# Editing a nanobody against ribonuclease P protein

The target is the ribonuclease P protein component from Alphaproteobacteria.

Target sequence: MASTCGRLKKRPEFLRVANHGSRSVMRGLVLQSAQRHGEDDDEPRIGFTVSKKVGNAVRRNRARRRLKAIADMLAPELAKAGCDYVIVGRYSAADRPFEKLVSDMRRAFLDPNPQRGRR

Starting nanobody, numbered sequentially along the chain: EVQLVESGGGLVQTGGSLRLSCTASGSLSRFSVIGWYRQVPGTQYELVAGIFRSGKTFYEDSVKGRFTISRDNAKNTLYLQMNSLKPEDTGMYYCAGRRKSTQEFSWGQGTQVTVSS

Predicted complex (target, then binder):
């Protein structure tokens, strides 16, 4: 059982996923995903961003913490090998009931028809 | 590849029950997760319930307590017991699983569930 997910930390990695991946939009978050090219490593990697529309730094940090906690719960079974993901906290991510935010993320990972980017 | 065939849909009155079946052409163990989605034409698919390879189940809030997902690995069959049906449960129900090997979804053709008031 894969017990760990790597992290995306570098801006070019975030941009690649946003520009060349697919996306699933939910009320509390957007999940962007892209298959890696030319890698030997199958470990999924997840990055987090939070829209400035969420609010001030305190609210954005809250949203980030909640999204990271949920991803730690769900990614071991749901993140696909060889994929990079970016979870974008939307306006409601700091305040949406926890159970609904979990449902958002599960639905996003399990979206059978994510919207493909044109890029 | 793996084929999924749904059955058990139909017309039922509010408060009634239906049991959906999904028979796979091969072992269900090929899926990391398999479950049910529903759609009213012109809308997005809604995840309803699923079961991980581990046996752990999950349900969307709108059906929790009313629907039960289960599987029979010997018969390669997934079930959805739907109780206390409401008009908003009306839709085309699809069996779909994410294959462990390719990480792509396999889909059935769907079975219609219609709940009259």
């Amino acid at each position: 059982m894969a017990s760990t997910c790597g992290r995306l930390k570098k801006r070019p990695e975030f941009l690649r996923v946003a520009n060349h991946g697919s996306r699933s939009v939910m009320r509390g978050l957007v999940l962007q995903s892209a298959q890696r090219h030319g890698e030997d490593d199958d470990e999924p990697r997840i990055g987090f961003t939070v829209s400035k529309k969420v609010g001030n730094a305190v609210r954005r940090n809250r949203a980030r913490r909640r999204l990271k906690a949920i991803a730690d719960m769900l990614a071991p079974e749901l993140a696909k090998a060889g994929c990079d993901y970016v979870i974008v906290g939307r306006y409601s991510a700091a305040d949406r009931p926890f159970e609904k935010l979990v449902s958002d993320m599960r639905r996003a990972f399990l979206d059978p028809n994510p919207q493909r980017g044109r890029r | 590849e793996v084929q999924l065939v749904e059955s058990g849909g139909g017309l039922v009155q509010t408060g009634g029950s239906l049991r959906l079946s999904c028979t796979a052409s091969g072992s269900l163990s090929r899926f990391s997760v398999i479950g049910w989605y529903r759609q009213v034409p012109g809308t997005q698919y809604e995840l309803v319930a699923g079961i991980f390879r581990s046996g752990k189940t999950f349900y969307e809030d709108s059906v929790k307590g009313r629907f039960t997902i289960s599987r029979d690995n010997a018969k390669n069959t997934l079930y959805l017991q739907m109780n206390s049906l409401k008009p908003e449960d009306t839709g085309m129900y699809y069996c779909a699983g994410r294959r462990k090997s390719t990480q792509e979804f396999s889909w059935g053709q769907g079975t219609q569930v219609t709940v009259s008031s």

All structures and binding outcomes here are computed predictions rather than measurements.

## 1. Position 58

The starting nanobody is the first working design. Does changing its phenylalanine 58 to methionine favour or disfavour predicted binding?

Result: It strongly disfavours it, and the edit is dropped. In the binder's CDR2 loop, Phe58 rests against the target's Arg106 and Leu110. With methionine, no reliable complex is predicted, perhaps because a flexible chain cannot replace a flat ring.

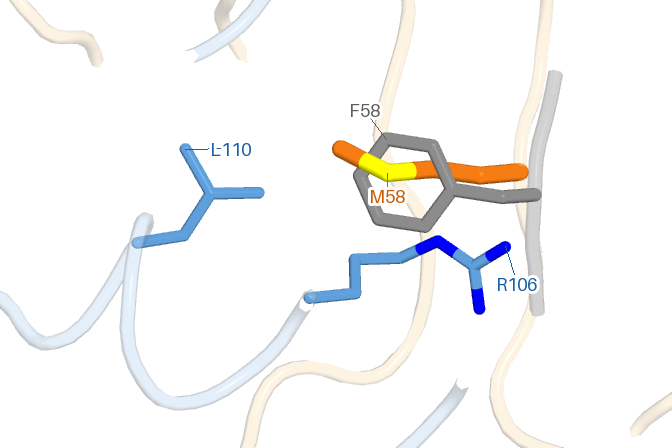
Phenylalanine 58 to methionine beside Arg106 and Leu110, with the old side chain gray, the new one orange and target residues blue. Only one of the repeated predictions is pictured each time, with dashes for its possible hydrogen bonds; the text follows the consensus of the predictions, so the two can differ.

## 2. Position 58

Suppose the edit were phenylalanine 58 to leucine. What would happen to binding?

Result: It would probably weaken greatly, so Phe58 stays. Leucine is hydrophobic too, yet the mutant has no dependable pose. The target's Arg106 and Leu110 seem to need more than a greasy neighbour.

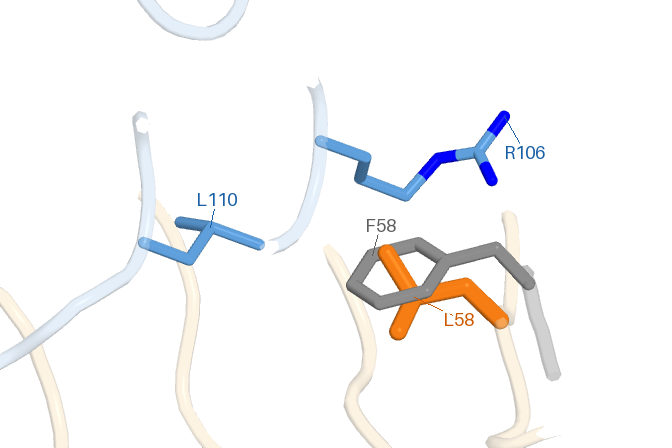
Phenylalanine 58 to leucine, near target Arg106 and Leu110.

## 3. Positions 52, 54 and 105

Is the combination of phenylalanine 52 to tyrosine, serine 54 to threonine and phenylalanine 105 to threonine beneficial, detrimental or neutral?

Result: Highly detrimental in the prediction, and discarded. In the working design's CDR2, Phe52 lies against target Glu77 and Leu78, and Ser54 hydrogen-bonds to Glu77. In CDR3, Phe105 covers target Leu110 and Pro112. The mutant's placement is uncertain, and no single edit can be blamed.

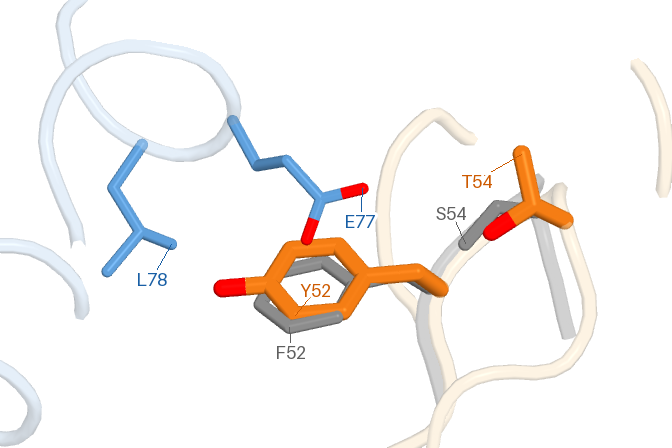
Phenylalanine 52 to tyrosine and serine 54 to threonine, overlaid on the earlier pose by target Glu77 and Leu78.

## 4. Position 58

Say whether phenylalanine 58 to isoleucine hurts or helps predicted binding.

Result: It hurts badly and is rejected. The model no longer settles on a complex. Branched isoleucine presumably lacks the broad face that Phe58 offers to target Arg106 and Leu110.

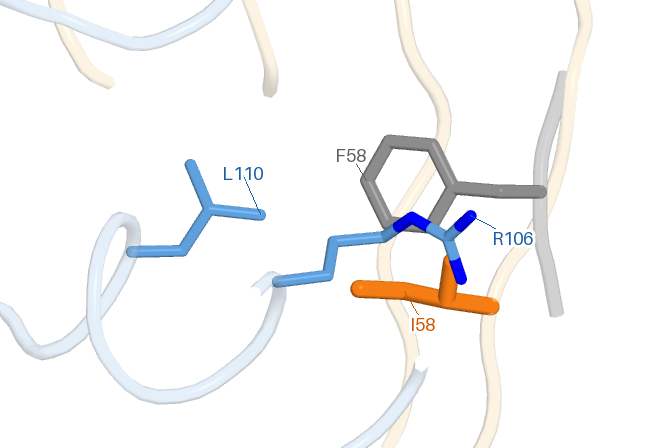
Phenylalanine 58 to isoleucine, near target Arg106 and Leu110.

## 5. Positions 54, 58 and 105

Do serine 54 to alanine, phenylalanine 58 to arginine and phenylalanine 105 to aspartate together cost any binding?

Result: Yes, predicted binding falls, and none is kept. Alanine lacks the hydroxyl that can bond to target Glu77, while charges replace both rings flanking target Leu110. Any of these could matter, and the pose is too uncertain to say more.

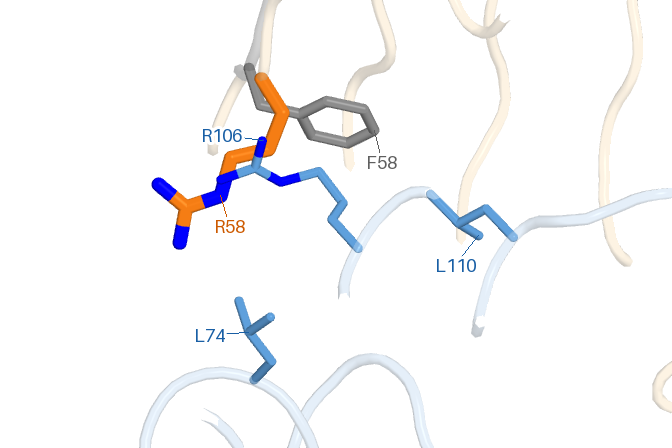
Phenylalanine 58 to arginine, overlaid on the earlier pose by target Leu74, Arg106 and Leu110.

## 6. Positions 52, 98 and 105

Comment on whether phenylalanine 52 to tyrosine, arginine 98 to lysine and phenylalanine 105 to threonine jointly favour binding.

Result: They are predicted to disfavour it heavily and are set aside. The binder's Arg98, in CDR3, hydrogen-bonds to the backbone of target Leu78 and leans on Lys80. Lysine keeps the charge with fewer hydrogen-bond donors, but no trustworthy pose emerges, and its effect is entangled with the other edits.

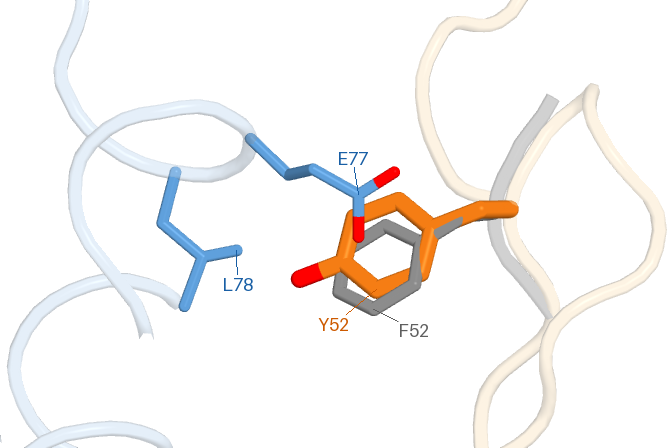
Phenylalanine 52 to tyrosine, overlaid on the earlier pose by target Glu77 and Leu78.

## 7. Positions 52, 58 and 98

Suppose phenylalanine 52 to tyrosine, phenylalanine 58 to methionine and arginine 98 to serine were introduced together. What would happen?

Result: Binding would likely weaken sharply, so the working design stands. No convincing complex forms. Met58 alone already had that effect, so this mutant says little about its other edits.

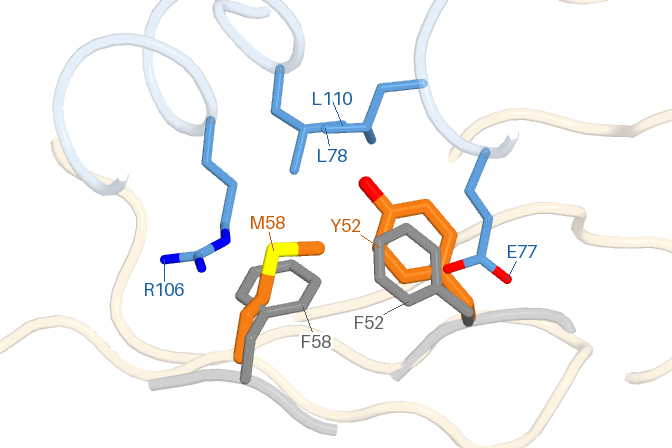
Phenylalanine 52 to tyrosine and phenylalanine 58 to methionine, overlaid on the earlier pose by target Glu77, Leu78, Arg106 and Leu110.

## 8. Position 105

Choose a label for phenylalanine 105 to isoleucine: beneficial, detrimental or neutral.

Result: Severely detrimental to predicted binding, so Phe105 remains. Its ring spans target Leu110 and Pro112, and aromatic rings pack well against proline. The mutant has no clear pose, suggesting that hydrophobicity alone is insufficient here.

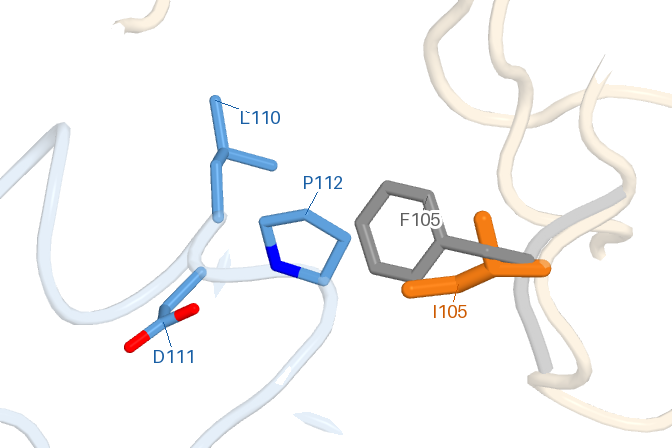
Phenylalanine 105 to isoleucine, overlaid on the earlier pose by target Leu110, Asp111 and Pro112.

## 9. Position 58

Does phenylalanine 58 to glutamine hurt or help?

Result: It is predicted to hurt greatly and is dropped. An amide could in principle hydrogen-bond to target Arg106, but it offers Leu110 little nonpolar surface. As with the other ringless replacements, the docking becomes unreliable.

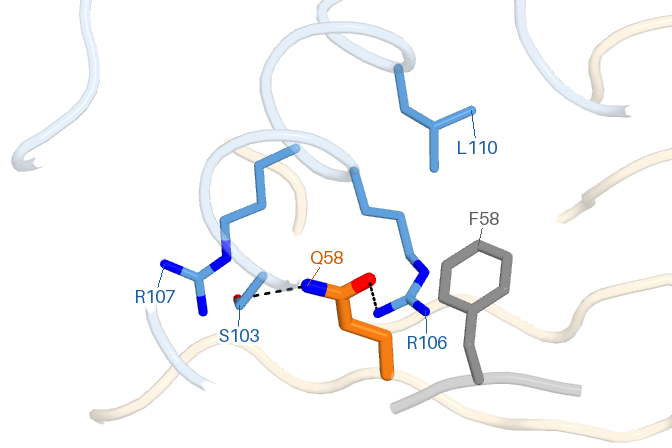
Phenylalanine 58 to glutamine, near target Ser103, Arg106, Arg107 and Leu110.

## 10. Position 52

Does phenylalanine 52 to lysine cost us anything?

Result: Yes, a great deal of predicted binding, and it is rejected. Lysine might seem a good partner for target Glu77, but no firm pose results. Its charge may be unwelcome beside the target's nonpolar Leu78 and positive Arg106.

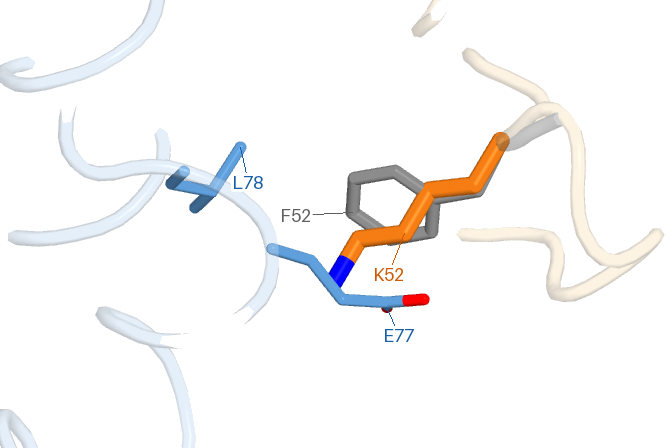
Phenylalanine 52 to lysine, overlaid on the earlier pose by target Glu77 and Leu78.

## 11. Position 52

Comment on whether phenylalanine 52 to tyrosine, by itself, favours or disfavours binding.

Result: It favours predicted binding, and Tyr52 enters the working design. The ring still meets target Glu77 and Leu78, and a new hydrogen bond to Arg106 plausibly outweighs the binder's Leu47 losing touch with target Leu110. The earlier combinations masked this benefit.

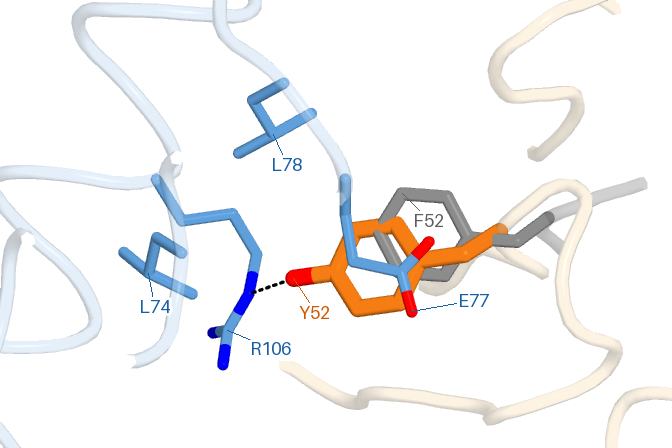
Phenylalanine 52 to tyrosine, near target Leu74, Glu77, Leu78 and Arg106.

## 12. Position 105

Suppose phenylalanine 105 to threonine were introduced into the working design. What would happen?

Result: Binding would probably drop steeply, so the edit is discarded. Small, polar threonine seems unable to cover target Leu110 and Pro112, and the pose becomes uncertain. This edit could by itself account for the losses in mutants 3 and 6.

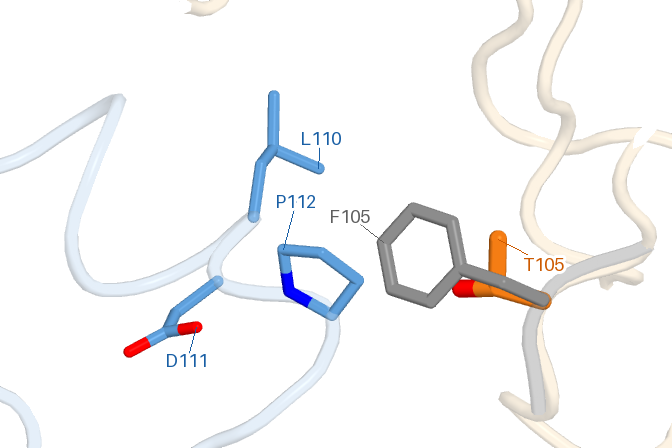
Phenylalanine 105 to threonine, overlaid on the earlier pose by target Leu110, Asp111 and Pro112.

## 13. Positions 52, 54 and 58

Choose one label for tyrosine 52 to valine, serine 54 to arginine and phenylalanine 58 to tyrosine together: beneficial, detrimental or neutral.

Result: Detrimental as modelled, and not adopted. Val52 only grazes target Glu77 and Leu78 and makes no bond to Arg106, while Arg54 forms a salt bridge with Glu77. Tyr58 keeps contact with Arg106 but trades Leu110 for Leu78. The binder's Phe105 also leaves Leu110, though its Leu47 returns there. Thinner packing may outweigh the salt bridge, but the edits cannot be judged separately.

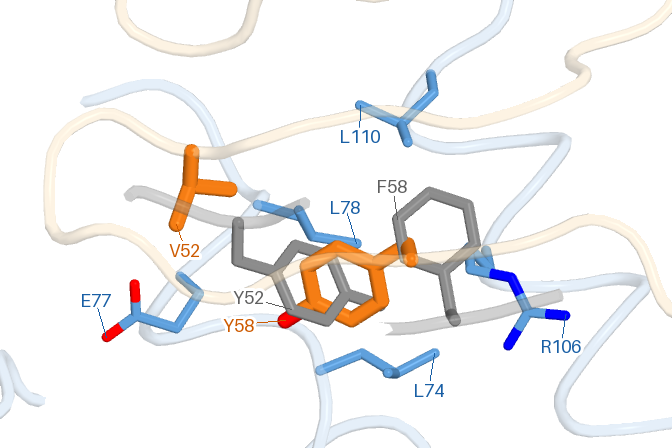
Phenylalanine 58 to tyrosine and tyrosine 52 to valine, near target Leu74, Glu77, Leu78, Arg106 and Leu110.

## 14. Position 52

Say whether tyrosine 52 to methionine hurts or helps.

Result: It hurts predicted binding, and Tyr52 stays. Methionine still lies against target Glu77 and Leu78, but it gives up the hydrogen bond to Arg106 with no evident compensation.

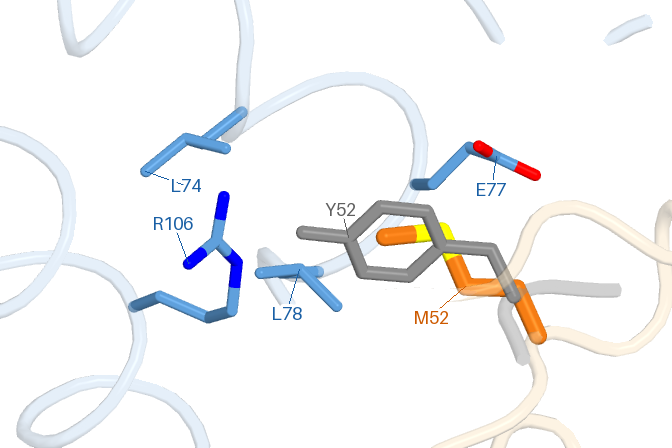
Tyrosine 52 to methionine, near target Leu74, Glu77, Leu78 and Arg106.

## 15. Positions 33, 98 and 105

Is there a cost to combining valine 33 to tyrosine, arginine 98 to histidine and phenylalanine 105 to isoleucine?

Result: Yes, a large predicted one, and the mutant is dropped with no credible pose. The binder's Val33, in CDR1, touches target Leu110, where tyrosine could be too bulky. Histidine may not reach the backbone of target Leu78 and Phe109 as Arg98 now does. However, Ile105 was already very damaging alone.

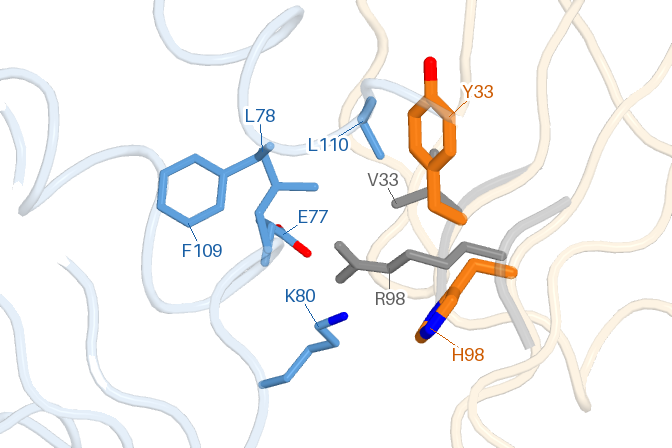
Arginine 98 to histidine and valine 33 to tyrosine, overlaid on the earlier pose by target Glu77, Leu78, Lys80, Phe109 and Leu110.

## 16. Position 52

Does tyrosine 52 to leucine favour or disfavour binding?

Result: It favours binding in the prediction, and Leu52 joins the working design. Leucine keeps only the contact with target Glu77, giving up Leu78 and the bond to Arg106. In the binder's framework, however, Leu47 regains target Leu110 and Glu60 forms a salt bridge with target Arg107. Compact leucine may let the binder seat better, though its own contacts do not explain the gain.

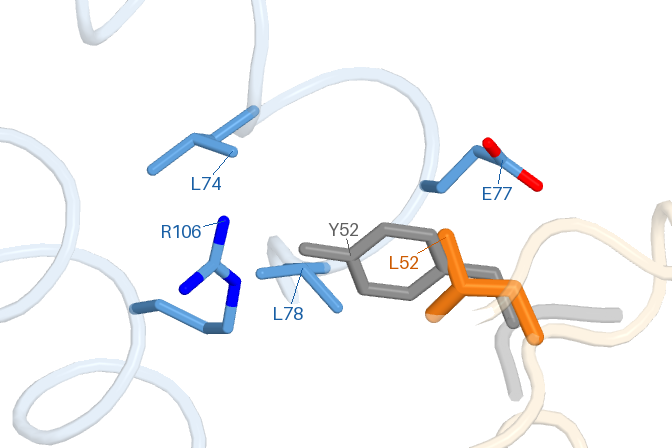
Tyrosine 52 to leucine, near target Leu74, Glu77, Leu78 and Arg106.

## 17. Positions 57, 100 and 103

Suppose the binder received threonine 57 to isoleucine, lysine 100 to arginine and glutamine 103 to glycine. What would happen?

Result: Binding would likely improve, and all three edits are carried forward. Binder positions 57 (CDR2) and 100 (CDR3) make no lasting target contact before or after. Gly103, in CDR3, merely brushes the target's Lys80, against which Gln103 had packed. Elsewhere, the binder's Lys56 gains a salt bridge with target Glu77. The benefit may be indirect and cannot be assigned to one edit.

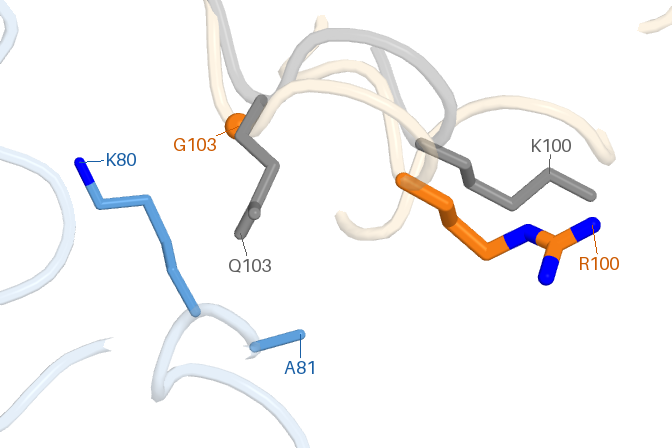
Glutamine 103 to glycine and lysine 100 to arginine, with target Lys80 and Ala81.

## 18. Position 98

Is arginine 98 to tyrosine beneficial, detrimental or neutral?

Result: Beneficial by prediction, and it is kept. Tyr98 preserves the hydrogen bond to the backbone of target Leu78, loses the one to Phe109, and packs against Leu78 and Leu110 instead of Lys80. The binder's Lys56 loses its salt bridge, but its Arg100 now touches target Glu77 and hydrogen-bonds to Ser3 and the Ala79 backbone. Exchanging a positive charge near Lys80 for a ring against two leucines plausibly contributes to the gain.

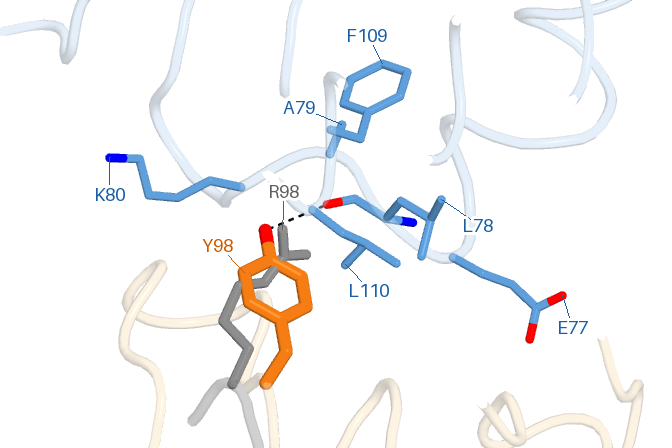
Arginine 98 to tyrosine, near target Glu77, Leu78, Ala79, Lys80, Phe109 and Leu110.

## What this target wants

The best design is mutant 18, which carries Leu52, Ile57, Tyr98, Arg100 and Gly103. It is predicted to bind far better than the starting nanobody, with a confidently modelled interface.

Final sequence: EVQLVESGGGLVQTGGSLRLSCTASGSLSRFSVIGWYRQVPGTQYELVAGILRSGKIFYEDSVKGRFTISRDNAKNTLYLQMNSLKPEDTGMYYCAGYRRSTGEFSWGQGTQVTVSS

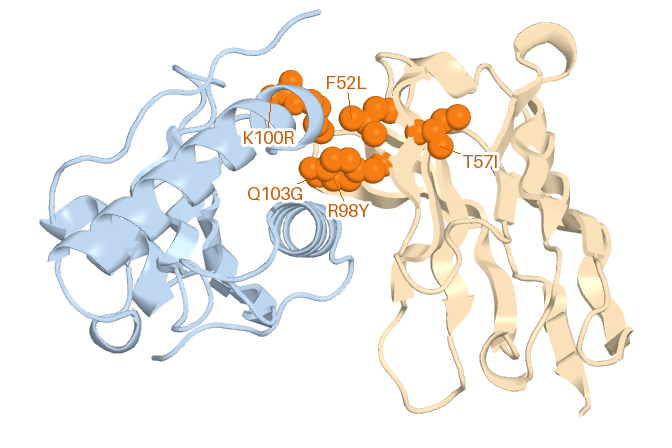
The final complex, with the target pale blue, the binder pale orange and side chains that differ from the start as orange spheres.

The predictions favour nonpolar cover for the target's Leu110, supplied by the binder's Val33, Leu47, Phe58, Tyr98 and Phe105. Target Pro112 is met by aromatic rings: binder Tyr37, Tyr45, Phe105 and Trp107.

At binder position 52, beside target Glu77, leucine does best, followed by tyrosine. Position 98 suits tyrosine, which both packs and hydrogen-bonds to the target's backbone. Around this core, binder Ser54 hydrogen-bonds to target Glu77, binder Asp61 pairs with target Lys100, and binder Arg100 bonds to target Ser3, Ala79 and Ala81, although none of these positions was edited alone.

The predictions argue against lysine at binder position 52 and, above all, against removing the ring of Phe58 or Phe105, even for another hydrophobic side chain.